Nanobody variants against a Roseobacteraceae Hpt domain

The target was an Hpt domain-containing protein from Roseobacteraceae. Its site was a helical surface where hydrophobic side chains lay among acidic ones, near an exposed histidine. All structures and binding outcomes here were computed, and none was measured.

Target sequence: MIDWNRVKILRTELGAENFADVVGLFLDEMETELPKLPHADTQSELVDLLHFLKGGALNLGFAEFSELCRDGETKATGHGPQDVNIRQIVASYHQSRACFVDGLDKIDTD

Starting nanobody: QVQLVESGGGLVQVGGSLRLSCVVSGSDFDDGIMGWYRQAPGKRREMVADIFPRGRKVYAGSVKGRFTISRDNAKKTSYLQMNNVKPEDTGVYYCRLMYASVYWGQGTQVTVSS

The starting nanobody was the first working design, and each variant was made from, and compared with, the working design of the moment. All edits were to the binder.

Variant 1 combined Arg54Met, Arg56Tyr and Val58Ile. The arginines had formed salt bridges with target Glu33 and Asp28, respectively, and the valine had touched target Val22 and Leu25. It came out behind in the prediction. The binder shifted, with its methionine on target Phe26 and tyrosine on target Val22 and Leu25, probably a poor exchange for charge pairing.

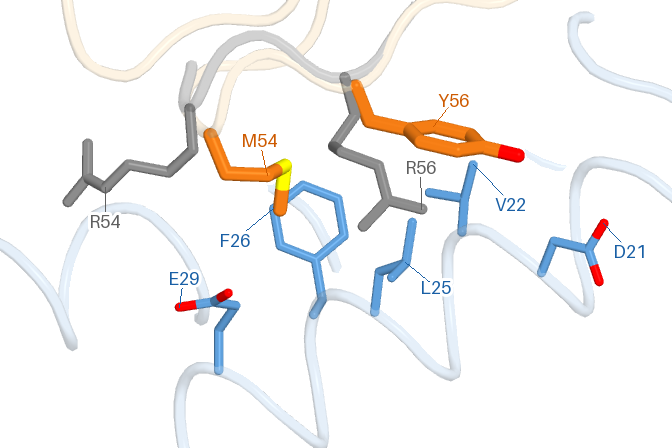
Arg56Tyr and Arg54Met near target Val22, Leu25 and Phe26, with old side chains gray, new ones orange and target residues blue. In every panel, a dashed line is a polar contact in that particular model; the text follows the consensus of the predictions, so the two can differ.

Variant 2 carried Phe52Leu, Arg56Ser and Met98Phe. The phenylalanine and methionine had both met target Phe26, and the arginine target Asp28. The prediction was essentially unchanged. Leucine kept most of the old packing, serine hydrogen-bonded to target Glu29, and the new phenylalanine reached target Arg6 and Glu13, perhaps offsetting the lost salt bridge.

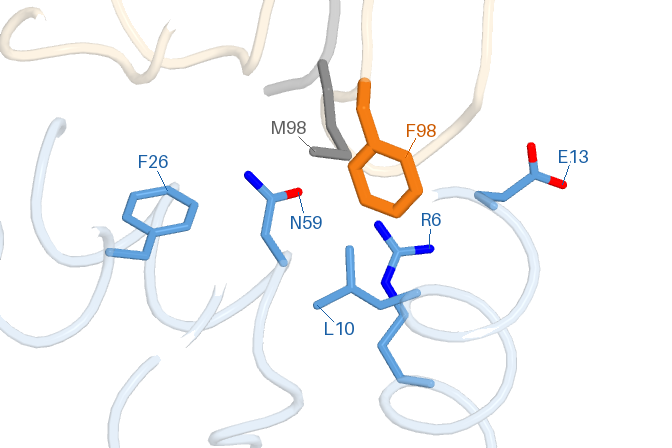
Met98Phe near target Arg6, Leu10 and Glu13.

Variant 3 introduced Ile33Gly, Asp50Leu and Arg96Gln. The isoleucine had rested on target Phe26, while the charged pair had only grazed target Leu14. The edits were predicted to stabilize the complex, and this became the working design. Glycine made no lasting contact, but leucine settled against target Leu25. Removing charges beside a hydrophobic surface may have helped, though no edit was tested alone.

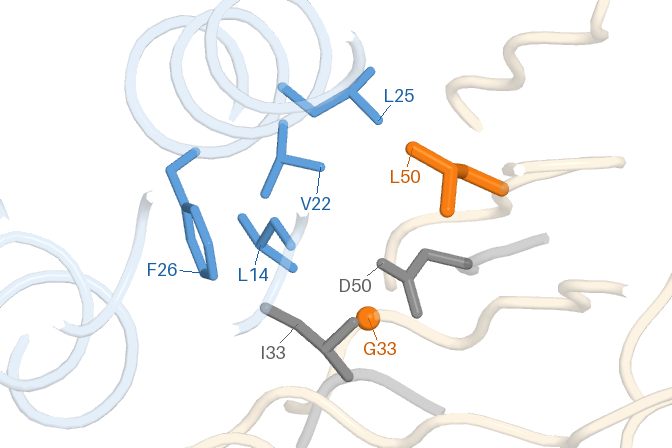
Asp50Leu and Ile33Gly near target Val22, Leu25 and Phe26.

Variant 4 made Asp31Ser, Phe52Tyr and Arg56Ile, whose original residues had touched target Phe52, Phe26 and Asp28, respectively. It fell far behind in the prediction. No reliable pose emerged, so a buried hydroxyl and a lost salt bridge were only possible explanations.

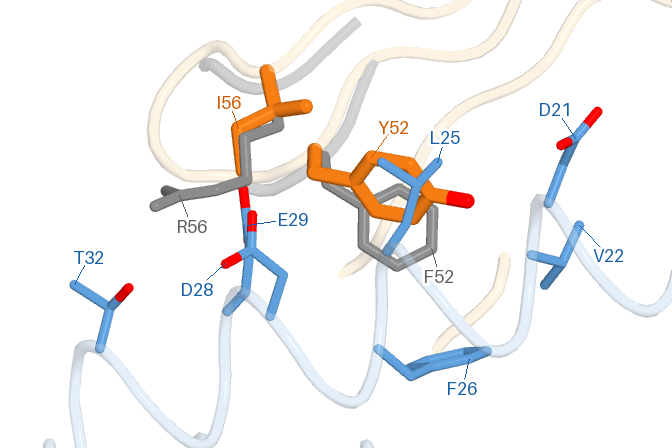
Phe52Tyr and Arg56Ile near target Leu25, Phe26 and Asp28.

Variant 5 joined Phe52Tyr, Arg54Lys and Tyr99Asp. The phenylalanine and arginine had met target Glu29, and the tyrosine had hydrogen-bonded to target His51. The set was predicted to destabilize the complex greatly. The binder could not be placed with confidence, perhaps partly because aspartate could not replace a ring covering target His51 and Gly55.

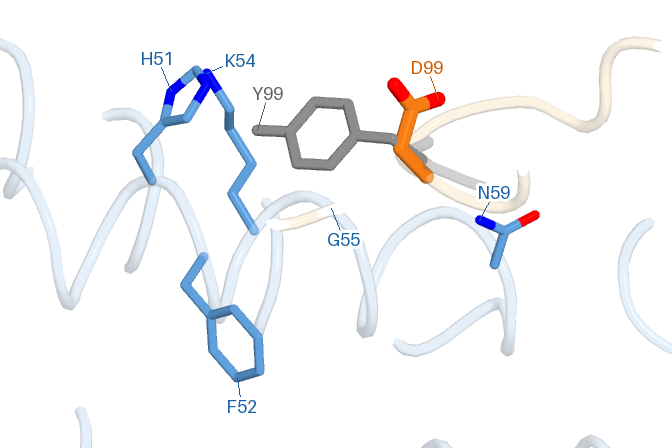
Tyr99Asp near target His51 and Gly55.

Variant 6 carried Pro53Arg, Arg56Ser and Val102His, at positions that had contacted target Phe52, Asp28 and Glu13, respectively. It came out about level in the prediction and was not kept. In a shifted pose, the new arginine paired with target Glu33, possibly balancing salt bridges lost elsewhere.

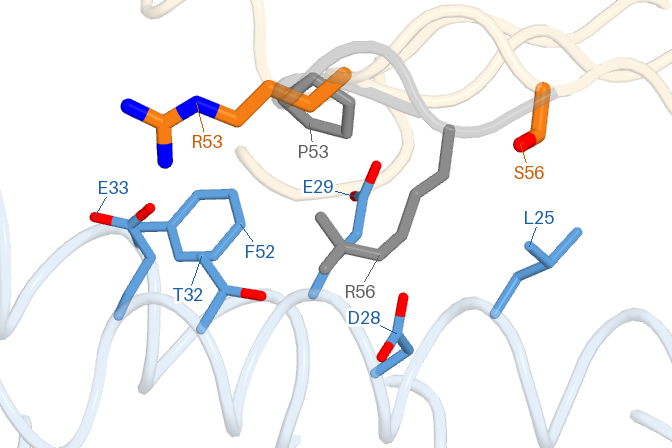
Arg56Ser and Pro53Arg near target Asp28, Glu29 and Glu33.

Variant 7 introduced Asp28Asn, Pro53Leu and Gly55Asn. The aspartate had hydrogen-bonded to target His51, the proline had touched target Phe52, and the glycine had brushed target Glu29. The edits were predicted to destabilize the complex. Leucine retained the proline's contact, but neither asparagine engaged steadily, suggesting that the histidine bond mattered.

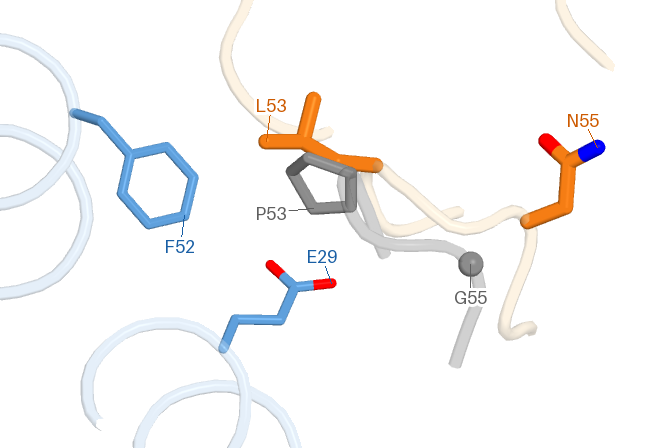
Pro53Leu and Gly55Asn near target Glu29 and Phe52.

Variant 8 combined Arg54Asp, Arg56Glu and Ser101Ala. The arginines had paired with target Glu33 and Asp28, while the serine had skimmed target Arg6 and Asn59. The prediction put it far behind. It had no dependable pose, plausibly because the new carboxylates were repelled by that acidic helix.

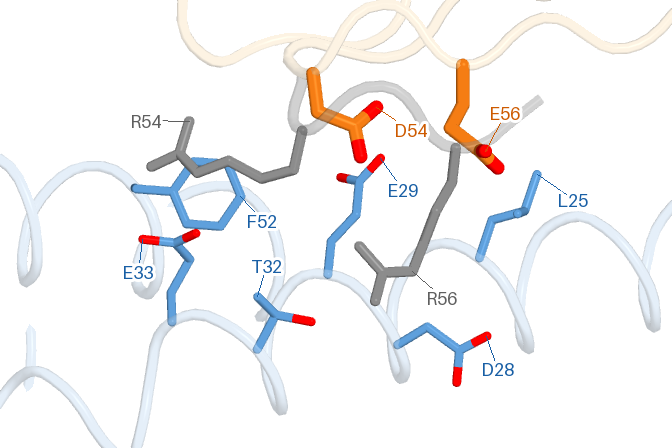
Arg54Asp and Arg56Glu near target Asp28, Glu29 and Glu33.

Variant 9 made Asp31Glu, Arg54Gly and Arg56Asn, replacing the aspartate beside target Phe52 and the same salt-bridging arginines. It was predicted to destabilize the complex sharply. Glutamate hydrogen-bonded to target His51, and the glycine backbone and asparagine to target Glu29. These bonds apparently could not make up for the lost positive charges.

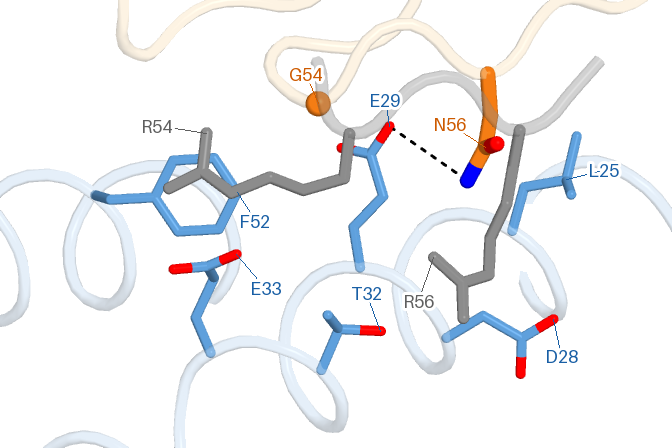
Arg56Asn and Arg54Gly near target Leu25, Glu29 and Glu33.

Variant 10 brought together Pro53Ser, Arg54Asp and Arg56Glu, where the binder had touched target Phe52, Glu33 and Asp28. It came out far behind in the prediction. As in variant 8, no trustworthy pose was found, pointing to the shared charge reversals.

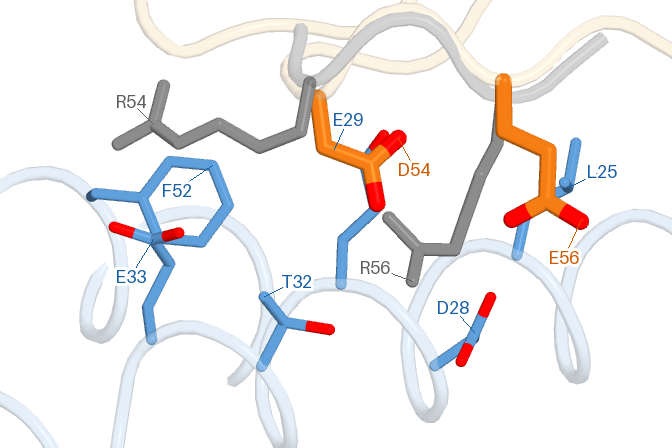
Arg56Glu and Arg54Asp near target Asp28, Glu29 and Glu33.

Variant 11 carried Arg56Gln, Tyr99Arg and Ala100Glu. The arginine had paired with target Asp28, the tyrosine had bonded to target His51, and the alanine had shared a backbone hydrogen bond with target Gly55. It came out behind in the prediction. The binder moved and the new residues scarcely reached the target, suggesting that long, charged side chains fitted poorly around target Gly55.

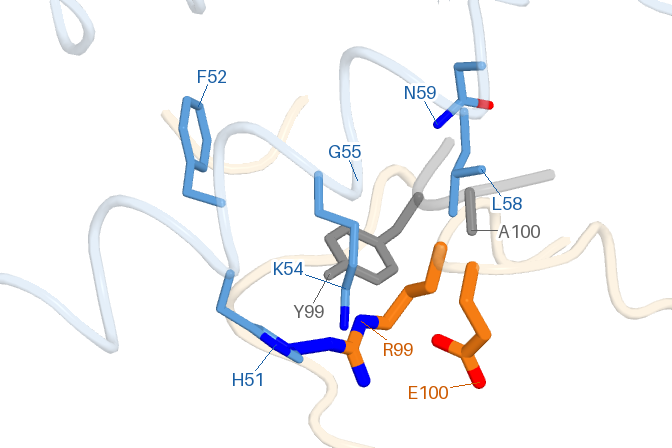
Tyr99Arg and Ala100Glu near target His51, Gly55 and Leu58.

Variant 12 introduced Phe52Leu, Pro53Leu and Arg54Asn into a stretch that had covered target Phe26, Glu29, Glu33 and Phe52. The edits were predicted to destabilize the complex severely. Without a credible pose, contacts offered no explanation, although Phe52Leu had been tolerated in variant 2, casting suspicion on the other edits.

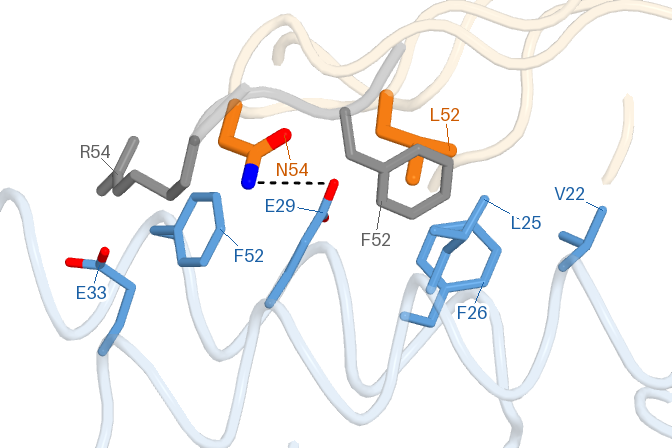
Phe52Leu and Arg54Asn near target Phe26, Glu29 and Glu33.

Variant 13 combined Asp31Tyr, Leu50Ile and Val102Ser, whose predecessors had rested against target Phe52, Leu25 and Glu13, respectively. It came out ahead in the prediction and became the working design. Tyrosine lay against target His51 and Phe52 and hydrogen-bonded to target Asp48. Isoleucine met target Val22, and serine bonded to target Glu13. A ring among aromatic neighbors and hydroxyls facing acids plausibly helped, though their contributions could not be separated.

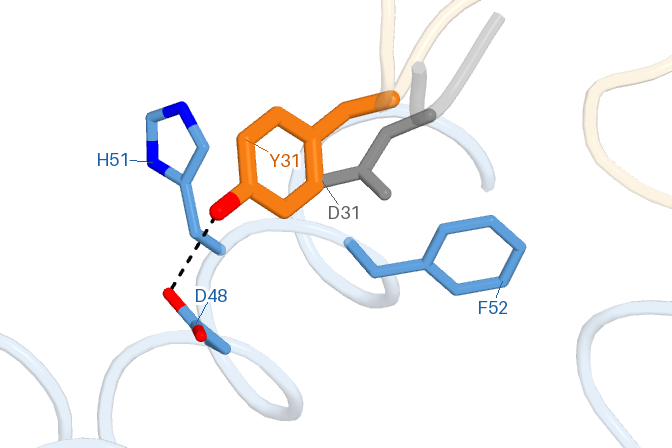
Asp31Tyr near target Asp48, His51 and Phe52.

Variant 14 made Arg54Tyr, Tyr99Leu and Ser102Trp. The outgoing residues had hydrogen-bonded to target Thr32, His51 and Glu13, respectively. The set was predicted to destabilize the complex greatly. The new tyrosine touched target Glu29, Glu33 and Phe52, and tryptophan spread over target Arg6, Leu10 and Glu13, but leucine offered only a backbone bond to target Asn59. Added bulk seemingly could not replace the original polar contacts.

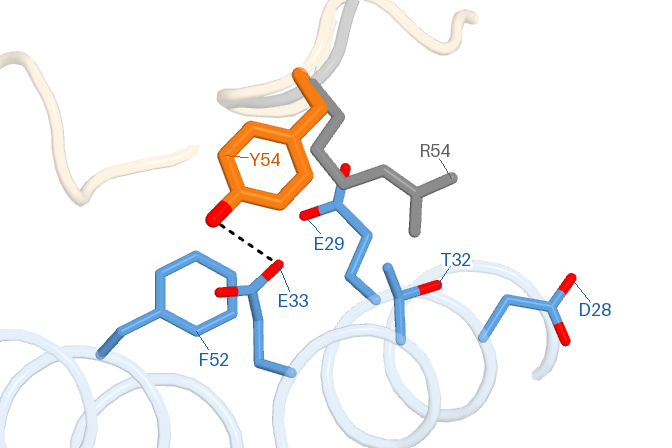
Arg54Tyr near target Glu29, Glu33 and Phe52.

Variant 15 carried Asp28Tyr, Tyr99His and Ser101Asp. The aspartate and tyrosine had bonded to target His51, and the serine backbone to target Asn59. It fell far behind in the prediction. Histidine still bonded to target His51 but missed its backbone and target Gly55, while the other new residues made no steady contact. These combined losses probably explained the drop.

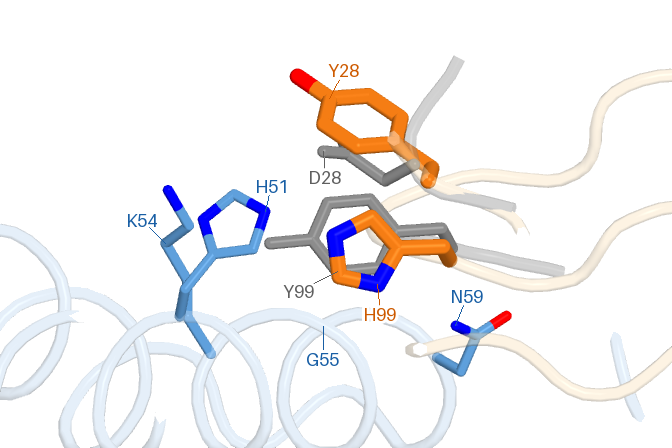
Tyr99His and Asp28Tyr near target His51 and Gly55.

Variant 16 joined Tyr31Ser, Phe52Tyr and Tyr59Gly. In that order, the old residues had bonded to target Asp48, leaned on target Phe26 and brushed target Asn18. The edits were predicted to destabilize the complex. Serine bonded to target His51 and the new tyrosine to the backbone of target Gly56, but binder Tyr99 lost its hold on target His51, a likely cost.

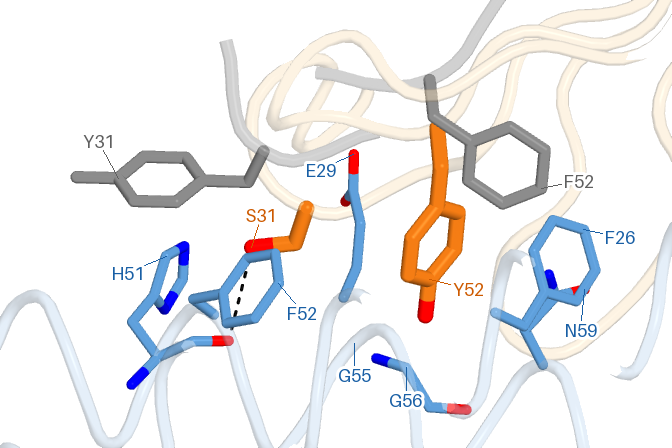
Phe52Tyr and Tyr31Ser near target Phe26, His51 and Gly56.

Variant 17 introduced Tyr31Lys, Val58Ala and Tyr99Thr. Both tyrosines had touched target His51, and the valine target Val22 and Leu25. It came out far behind in the prediction. Lysine retained only the histidine contact, alanine hardly reached the target, and threonine made just a backbone bond to target Asn59. Lost aromatic and hydrophobic packing was the probable cause.

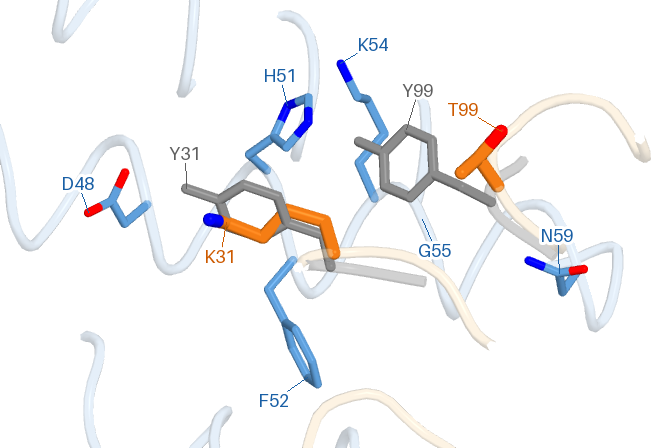
Tyr31Lys and Tyr99Thr near target Asp48, His51 and Asn59.

Variant 13 was the best design overall, far ahead of the start in the prediction and with a confidently modelled interface. Relative to the start, it carried Asp31Tyr, Ile33Gly, Asp50Ile, Arg96Gln and Val102Ser.

Final nanobody: QVQLVESGGGLVQVGGSLRLSCVVSGSDFDYGGMGWYRQAPGKRREMVAIIFPRGRKVYAGSVKGRFTISRDNAKKTSYLQMNNVKPEDTGVYYCQLMYASSYWGQGTQVTVSS

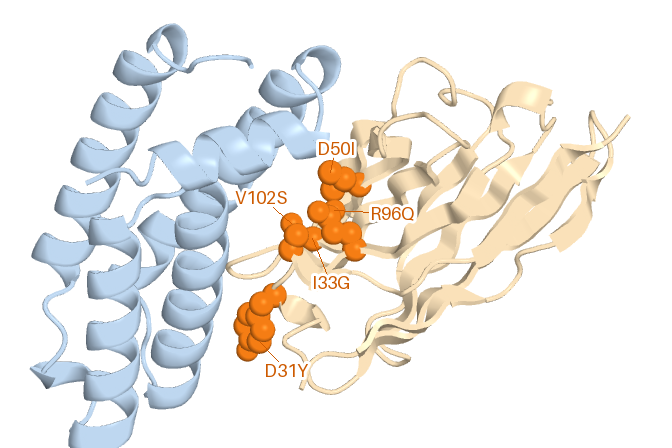
The final complex, with the target pale blue, the binder pale orange and side chains that differ from the start as orange spheres.

Taken together, the predictions favored surrounding target His51 with binder Tyr31, Tyr99 and Asp28, combining ring packing with hydrogen bonds. They favored hydrophobic binder residues, Ile50, Phe52, Val58 and Met98, over target Val22, Leu25 and Phe26. Small residues at binder positions 100 to 102 suited backbone bonding to target Gly55 and Asn59 and a hydrogen bond to target Glu13. Along the acidic helix, the predictions favored binder Arg54 and Arg56. Every variant replacing the former fell behind, whereas serine was tolerated in place of the latter.

The predictions went against acidic residues at binder positions 54 and 56, tyrosine at 52, and every tested replacement of binder Asp28 or Tyr99. Because edits always came in groups, these preferences for individual positions remained inferences.